# Shaping an antibody interface against phosphonoacetate hydrolase

The target is a protein annotated as phosphonoacetate hydrolase, and the binder is an antibody Fv directed at a site made largely of loops.

Target sequence: MADQDEEWVYDEASGEWRPASEVAQEQAVEVRDAAGNLLSDGDSVVLVKDLKVKGAGQTLKQGTVIRSIRLTDTPEEIDCRHDTIKGLVLRTEFVRKR

Starting antibody: VH: QVQLQESGPGLVKPSETLSLTCTVSGFSDGPKIDHWVRQAPGKGLEWLGVIFGGGDTDYNTPFTSRLTISVDTSKNQFSLKLSSVTAADTAVYYCARQQLLALAHWGQGTLVTVSS VL: EIVLTQSPDFQSVTPKEKVTITCRASQSISRSLHWYQQKPDQSPKLLIKHASTLESGIPSRFSGSGSGTDFTLTINSLEAEDAATYYCQQIYNGHLTFGQGTKLEIK

This is the structural model for those sequences.
Amino acid sequence: MADQDEEWVYDEASGEWRPASEVAQEQAVEVRDAAGNLLSDGDSVVLVKDLKVKGAGQTLKQGTVIRSIRLTDTPEEIDCRHDTIKGLVLRTEFVRKR
Amino acid sequence: QVQLQESGPGLVKPSETLSLTCTVSGFSDGPKIDHWVRQAPGKGLEWLGVIFGGGDTDYNTPFTSRLTISVDTSKNQFSLKLSSVTAADTAVYYCARQQLLALAHWGQGTLVTVSS
Amino acid sequence: EIVLTQSPDFQSVTPKEKVTITCRASQSISRSLHWYQQKPDQSPKLLIKHASTLESGIPSRFSGSGSGTDFTLTINSLEAEDAATYYCQQIYNGHLTFGQGTKLEIK
């Protein structure tokens, strides 16, 4: 794996110079799926359980793939696009990263 | 509150299959993500594997060829089968329920002895 | 695989003293580190989740800290009932690992 030079920034909290990527990652809300994988904006996830969606009268089946998720300020939830369900929010404990 | 109870034979002969069942009772609105963990006498905790509510599993690498975890959703049970056992498989076996990446609920454990 | 290494393996401690146990992860796991207490002949009991959140019913003398790779369990003013083995735990990509354990005995 080819390494790229890392940019370094001064971290006032620690008083040390640190890799910019490391500092940015620490400041982000960390969201993990049911298997402990980190999730990022744009990831695809798979449902690990059938979920009955309130108000829609529909069940999302286990194995359903949700693409292009969006992280929120709530680390236990993700915003999801879905063809027929507007404003779909899933708890991360019900999904696993593809 | 979720409660787990292991059941199964406490004595298994070498080369045979160790088989245990965990019965889960009580209310939970979270996903059913359940683990088997064992502990040999005087040793630390050793994770064996996990089963998700839909039947997908992940096994600890040394056990992939011998271990099967399965779920019976109609009985709120999940099970463990470990084939070709030896004395090294003597341990207390625990089942546990995951909550937000931690093992929040544990069974009482059951000792399984592998002996001729 | 993410390896969790605890230190010390064993510690003989005096009641009312402060006890510190460490857990070091082989790669960053952010705050996704959990602590368990196991007394002789009992099942493990969840003490602390997500590095620092005390589980309901656990005495306030227990606390946890850390993020990234270095984590600490602290027992302020140790009590005799705290003699037990302590484990840290994480899950990544479906695989769960425990630290090797730290045994505390009262001296």

The site includes target loop residues E30, R32 to N37, V48, K49 and Q62, helical residues T92 to F94, and strand residues R91 and R96. Antibody residues are marked HC (heavy chain) or LC (light chain) and numbered sequentially along each chain; unmarked residues belong to the target. All structures and binding effects described here are computed predictions, not measurements.

## 1. HC G53Y

The predicted verdict on HC G53Y is unchanged binding. Glycine only grazes V48 and Q62, whereas tyrosine rests against K49. The added contact brings no clear benefit, so glycine stays.

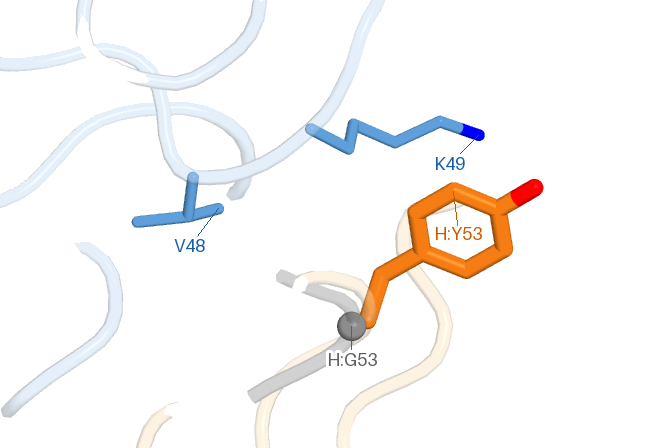
HC G53Y is shown with V48 and K49, with the old side chain gray, the new one orange and target residues blue. Only one of the repeated predictions is pictured each time, with dashes for its possible hydrogen bonds; the text counts only contacts that most of the models share.

## 2. HC G54S

In terms of predicted binding, HC G54S is neither a gain nor a loss. Glycine lightly touches V48 and Q62, while serine lies against Q62 and hydrogen-bonds to it through its own backbone. A small side chain seems tolerated, but the starting design stands.

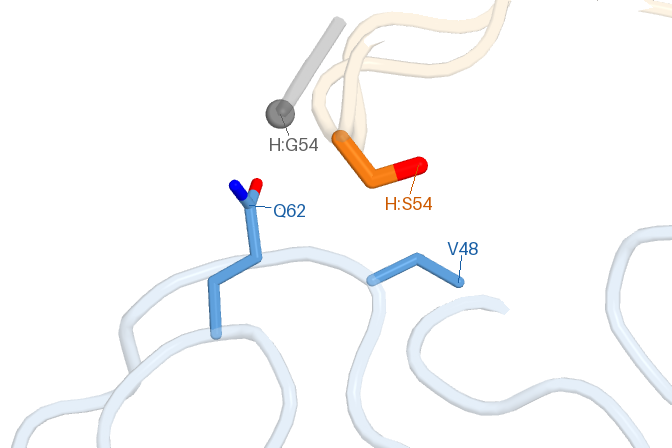
HC G54S is shown with V48 and Q62.

## 3. LC G94P

LC G94P leaves the antibody a weaker predicted binder. Glycine makes a backbone-to-backbone hydrogen bond with A35, and the proline variant cannot be placed reliably. Proline lacks an amide hydrogen and restricts the backbone, either of which could disturb that pairing.

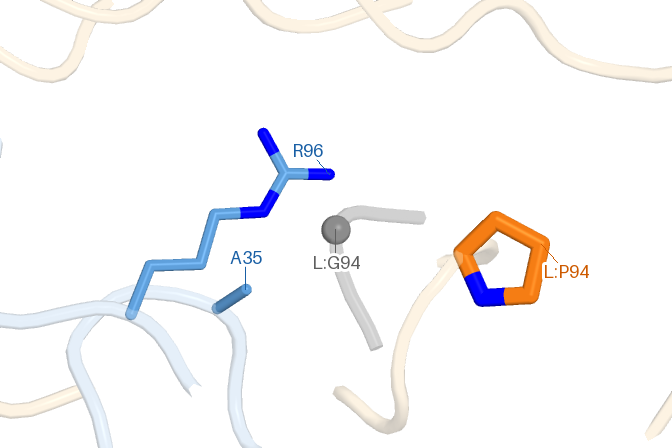
LC G94P is shown with A35 and R96.

## 4. LC G94S

The computed verdict on LC G94S is unchanged binding. Serine preserves the A35 backbone bond and adds a hydrogen bond to R96. Together with the proline result, this suggests that the backbone matters most here. Glycine is retained.

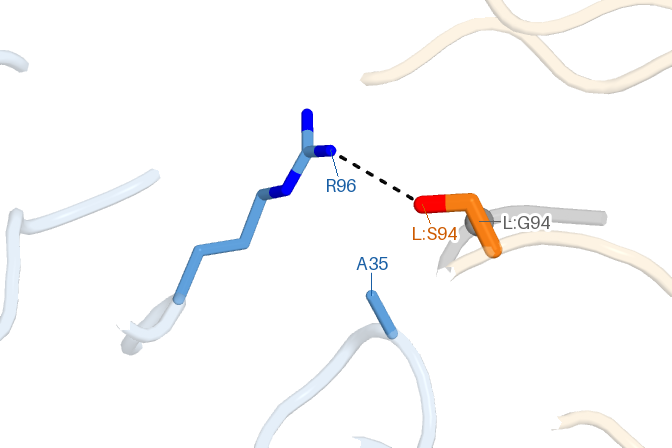
LC G94S is shown with A35 and R96.

## 5. HC G30E

For modelled binding, HC G30E is an improvement over the starting design and is carried forward. Glycine brushes K49, E93 and F94; glutamate brushes only K49. These contacts do not explain the gain, although attraction to the basic K49 or R91 may contribute.

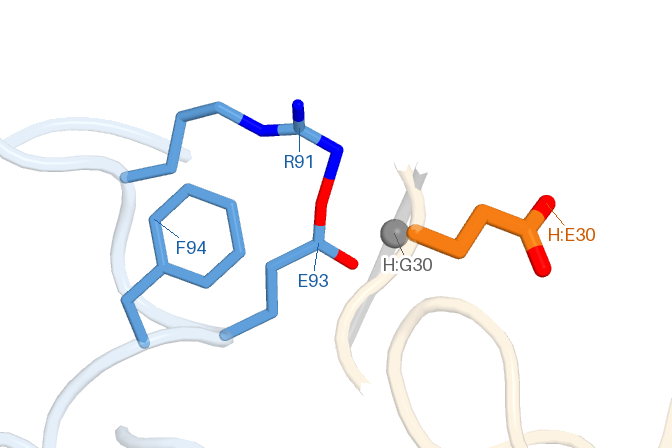
HC G30E is shown with R91, E93 and F94.

## 6. LC Y92R

LC Y92R makes the antibody a far weaker predicted binder than the best design so far. Tyrosine has only light contact with R32, A35 and G36, yet with arginine no dependable complex emerges. Repulsion from R32 or lost aromatic support for the antibody loop could be responsible.

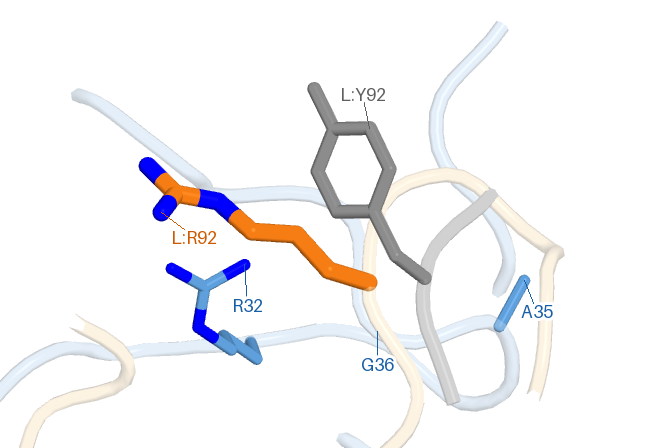
LC Y92R is shown with R32, A35 and G36.

## 7. HC L101R

The prediction for HC L101R is reduced binding. Leucine sits against R32 and G36, whereas arginine hydrogen-bonds to the backbone of R32 and D33. HC D56 gains a salt bridge to R96, but LC S30 loses its hydrogen bond to E30 and LC S32 its packing against R32. The new polar contacts apparently cannot repay these losses.

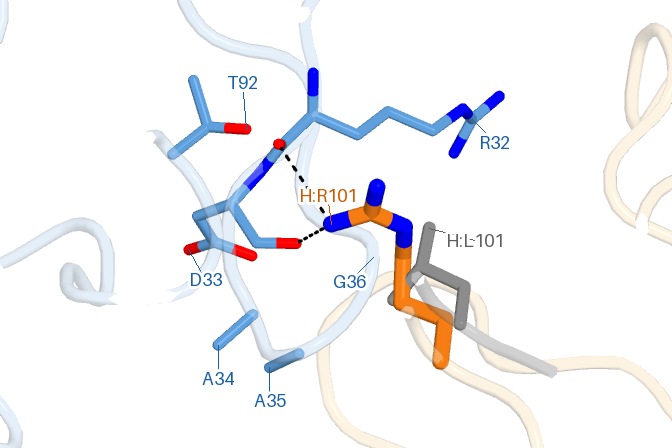
HC L101R is shown with R32 through G36 and T92.

## 8. HC F52V

In predicted binding, HC F52V is a large step backward. Phenylalanine covers A34, A35 and V48, while the valine variant has no reliable placement. Valine is also hydrophobic, but is probably too short to span this nonpolar patch.

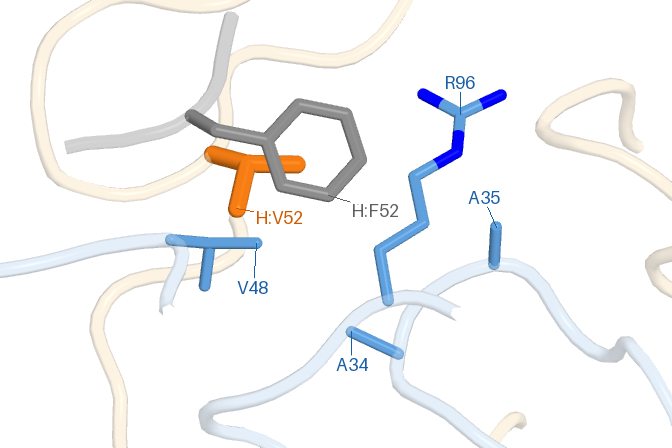
HC F52V is shown with A34, A35, V48 and R96.

## 9. HC L101K

HC L101K is expected to leave the antibody a weaker binder. Lysine keeps leucine's contact with G36, gives up the packing against R32, hydrogen-bonds to the D33 backbone and forms a salt bridge with E93.

Elsewhere, HC P31 trades E93 for K49, HC D56 pairs with R96 and LC Y92 bonds to R32, while HC F52 loses its packing against A34 and LC S30 its bond to E30. As with arginine, new polar bonds seem a poor substitute for leucine's fit.

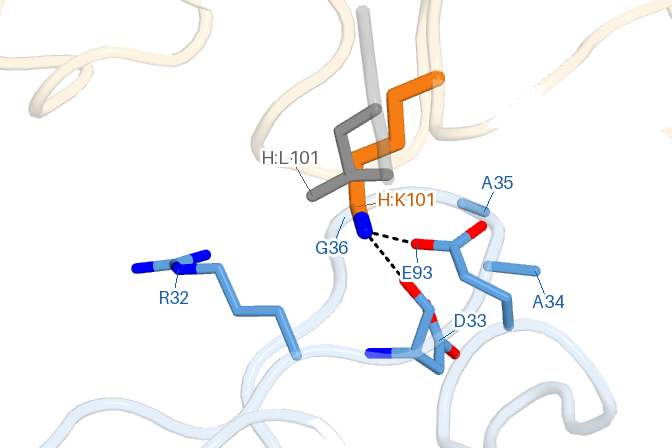
HC L101K is shown with R32 through G36 and E93.

## 10. HC G54L

The modelled verdict on HC G54L is reduced binding. In the best design so far, this glycine forms a backbone-to-backbone hydrogen bond with V48. Leucine replaces it with packing against Q62 and G63. Since serine is tolerated in the starting design, leucine's greater bulk may be what keeps the backbones apart.

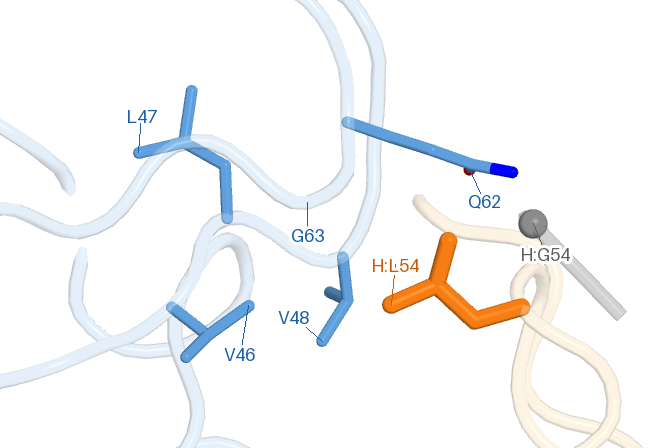
HC G54L is shown with V46 through V48, Q62 and G63.

## 11. HC P31K

In terms of computed binding, HC P31K falls far behind the best design so far. Proline nestles against E93 and F94; with lysine, the antibody's position becomes uncertain. The compact ring probably supplies both fit and loop rigidity that a flexible, charged chain cannot.

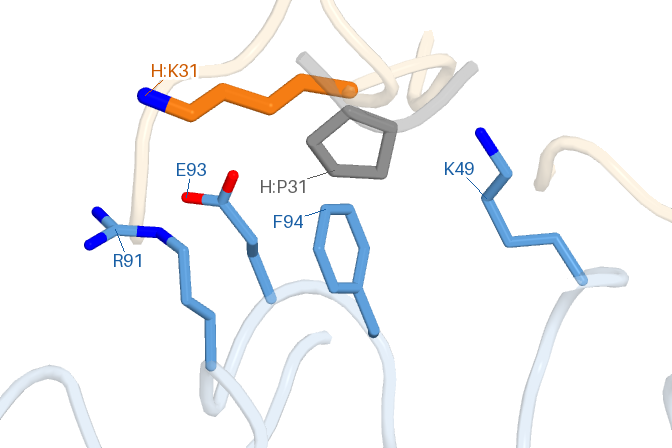
HC P31K is shown with K49, R91, E93 and F94.

## 12. HC I33E

HC I33E leaves a much weaker predicted binder. Isoleucine only skims A34 and E93, and the glutamate variant gives no trustworthy arrangement. A carboxylate here may repel E93 or be costly to shield from water.

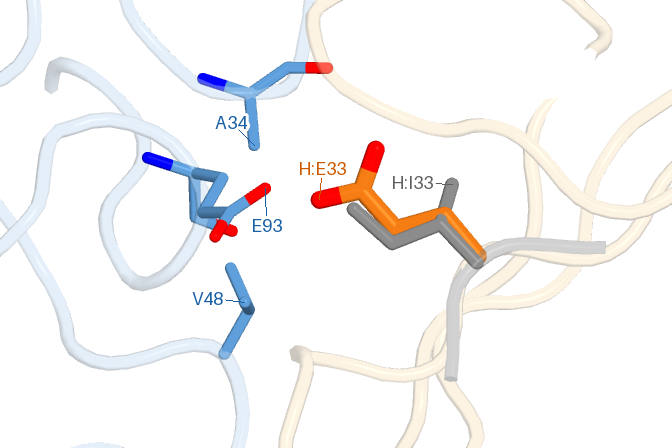
HC I33E, laid onto the earlier design's pose, is shown with A34, V48 and E93.

## 13. HC Q98L

The predicted verdict on HC Q98L is reduced binding. Glutamine hydrogen-bonds to the A34 backbone, whereas leucine merely grazes that residue. LC S32 swaps packing for a hydrogen bond with R32, and packing is lost between HC F52 and A34 and between LC S30 and E30. The glutamine amide may therefore help align the wider interface.

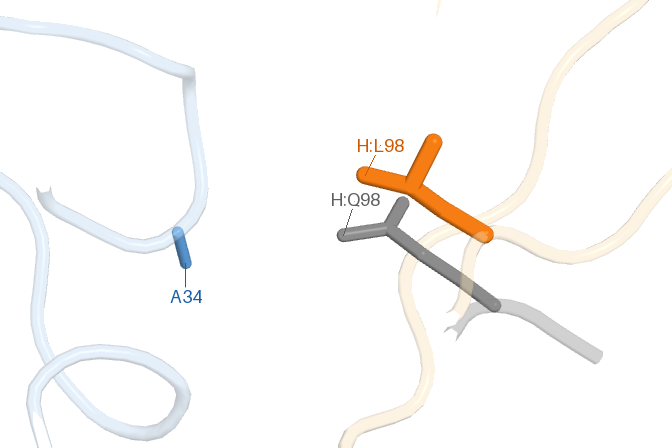
HC Q98L is shown with A34.

## 14. HC K32N

In modelled binding, HC K32N improves on the best design so far and is kept alongside HC G30E. Lysine has no persistent target contact, and asparagine only just reaches K49. Direct contacts explain little, but removing a positive charge near K49 may ease repulsion.

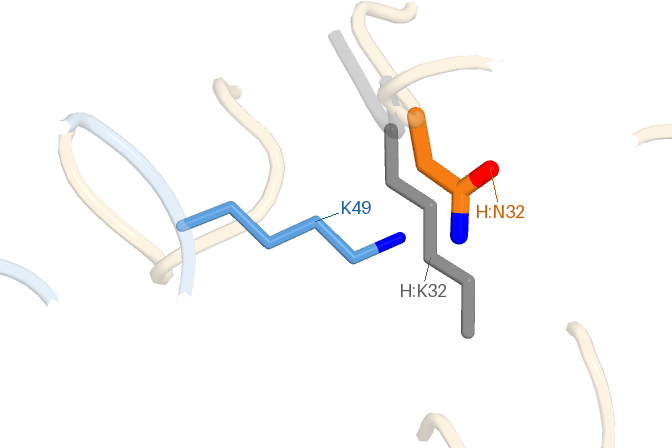
HC K32N is shown with K49.

## 15. LC N93H

LC N93H is predicted to leave the antibody a weaker binder. Asparagine bonds through its backbone to A35 and N37 and through its side chain to R96. Histidine keeps only the A35 bond, suggesting that its ring cannot reproduce the smaller amide's geometry.

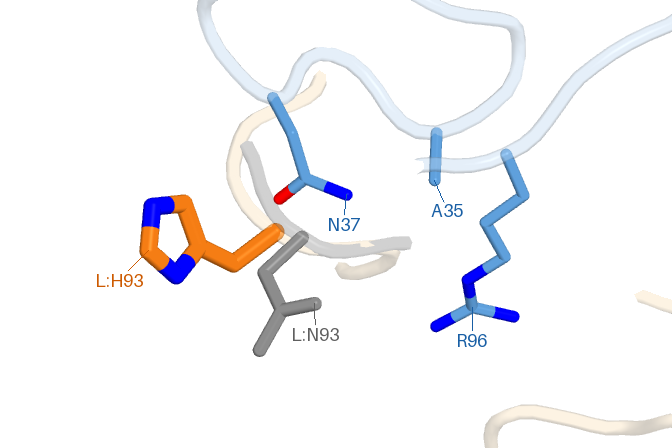
LC N93H is shown with A35, N37 and R96.

## 16. HC L101F

The computed verdict on HC L101F is reduced binding. Leucine lies against R32, A34 and G36; phenylalanine meets D33 and A34, and the antibody shifts on the target. HC S28 gains a hydrogen bond to K49, HC N32 bonds to V48 and Q62, and HC E30 escapes the like charge of E93. However, HC F52 loses its packing against A34 and HC G54 its V48 bond. Leucine's shape appears to matter as well as its hydrophobicity.

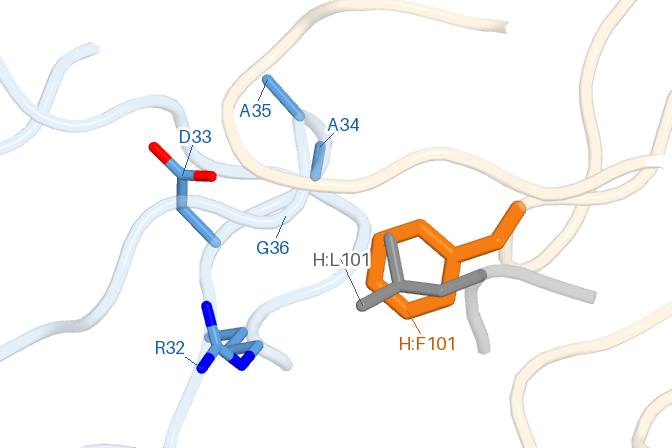
HC L101F is shown with R32 through G36.

## 17. HC Q99E

In terms of predicted binding, HC Q99E is an improvement over the best design so far and is retained. Both glutamine and glutamate make only glancing contact with E93, so the contacts do not account for the gain.

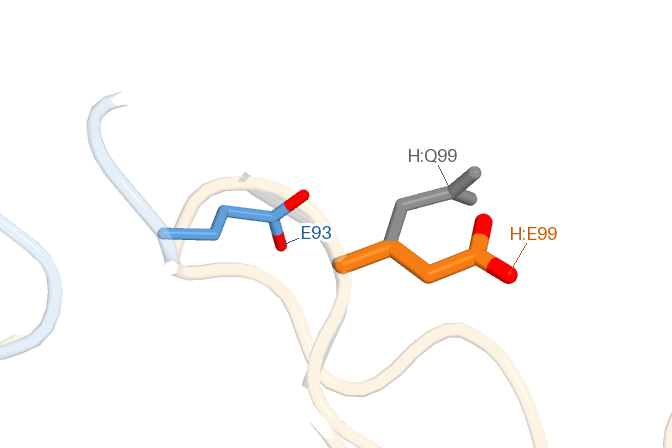
HC Q99E is shown with E93.

## What the target wants from a binder

The best design overall carries HC G30E/K32N/Q99E with an unchanged LC, and is predicted to bind far better than the start.

Final antibody: VH: QVQLQESGPGLVKPSETLSLTCTVSGFSDEPNIDHWVRQAPGKGLEWLGVIFGGGDTDYNTPFTSRLTISVDTSKNQFSLKLSSVTAADTAVYYCARQELLALAHWGQGTLVTVSS VL: EIVLTQSPDFQSVTPKEKVTITCRASQSISRSLHWYQQKPDQSPKLLIKHASTLESGIPSRFSGSGSGTDFTLTINSLEAEDAATYYCQQIYNGHLTFGQGTKLEIK

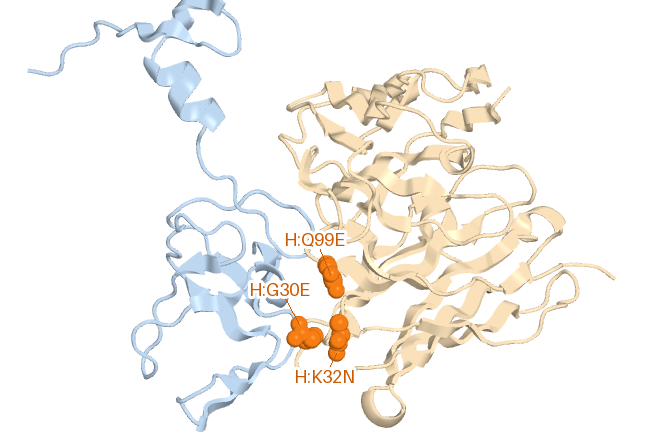
The final complex is shown with the target pale blue, the antibody pale orange and the side chains that differ from the start as orange spheres.

In this confidently modelled complex, the target loop from R32 to N37 is held from several sides. The predictions favor a large aromatic at HC F52 over A34, A35 and V48, a branched aliphatic at HC L101 against R32 and G36, and amides at HC Q98 and LC N93 to bond with A34 and R96, respectively. Small residues suit HC G54 and LC G94, whose backbones pair with those of V48 and A35.

Around E93, the predictions favor keeping the nonpolar HC P31 and HC I33. They also favor an acid at HC E30, which in the final model forms a salt bridge with R91 and a backbone hydrogen bond to K49, along with neutral HC N32 and acidic HC E99. Further contacts, untested by mutation, join HC D58 to R96, HC L100 to E76 and E93, and LC I29, LC S30 and LC S32 to R32.

All the retained mutations make the antibody more negative, but placement matters, as HC I33E shows. The predictions argue against positive charge in place of HC P31, HC L101 or LC Y92, extra bulk at HC G54 or HC L101, a shorter side chain at HC F52, and proline at LC G94.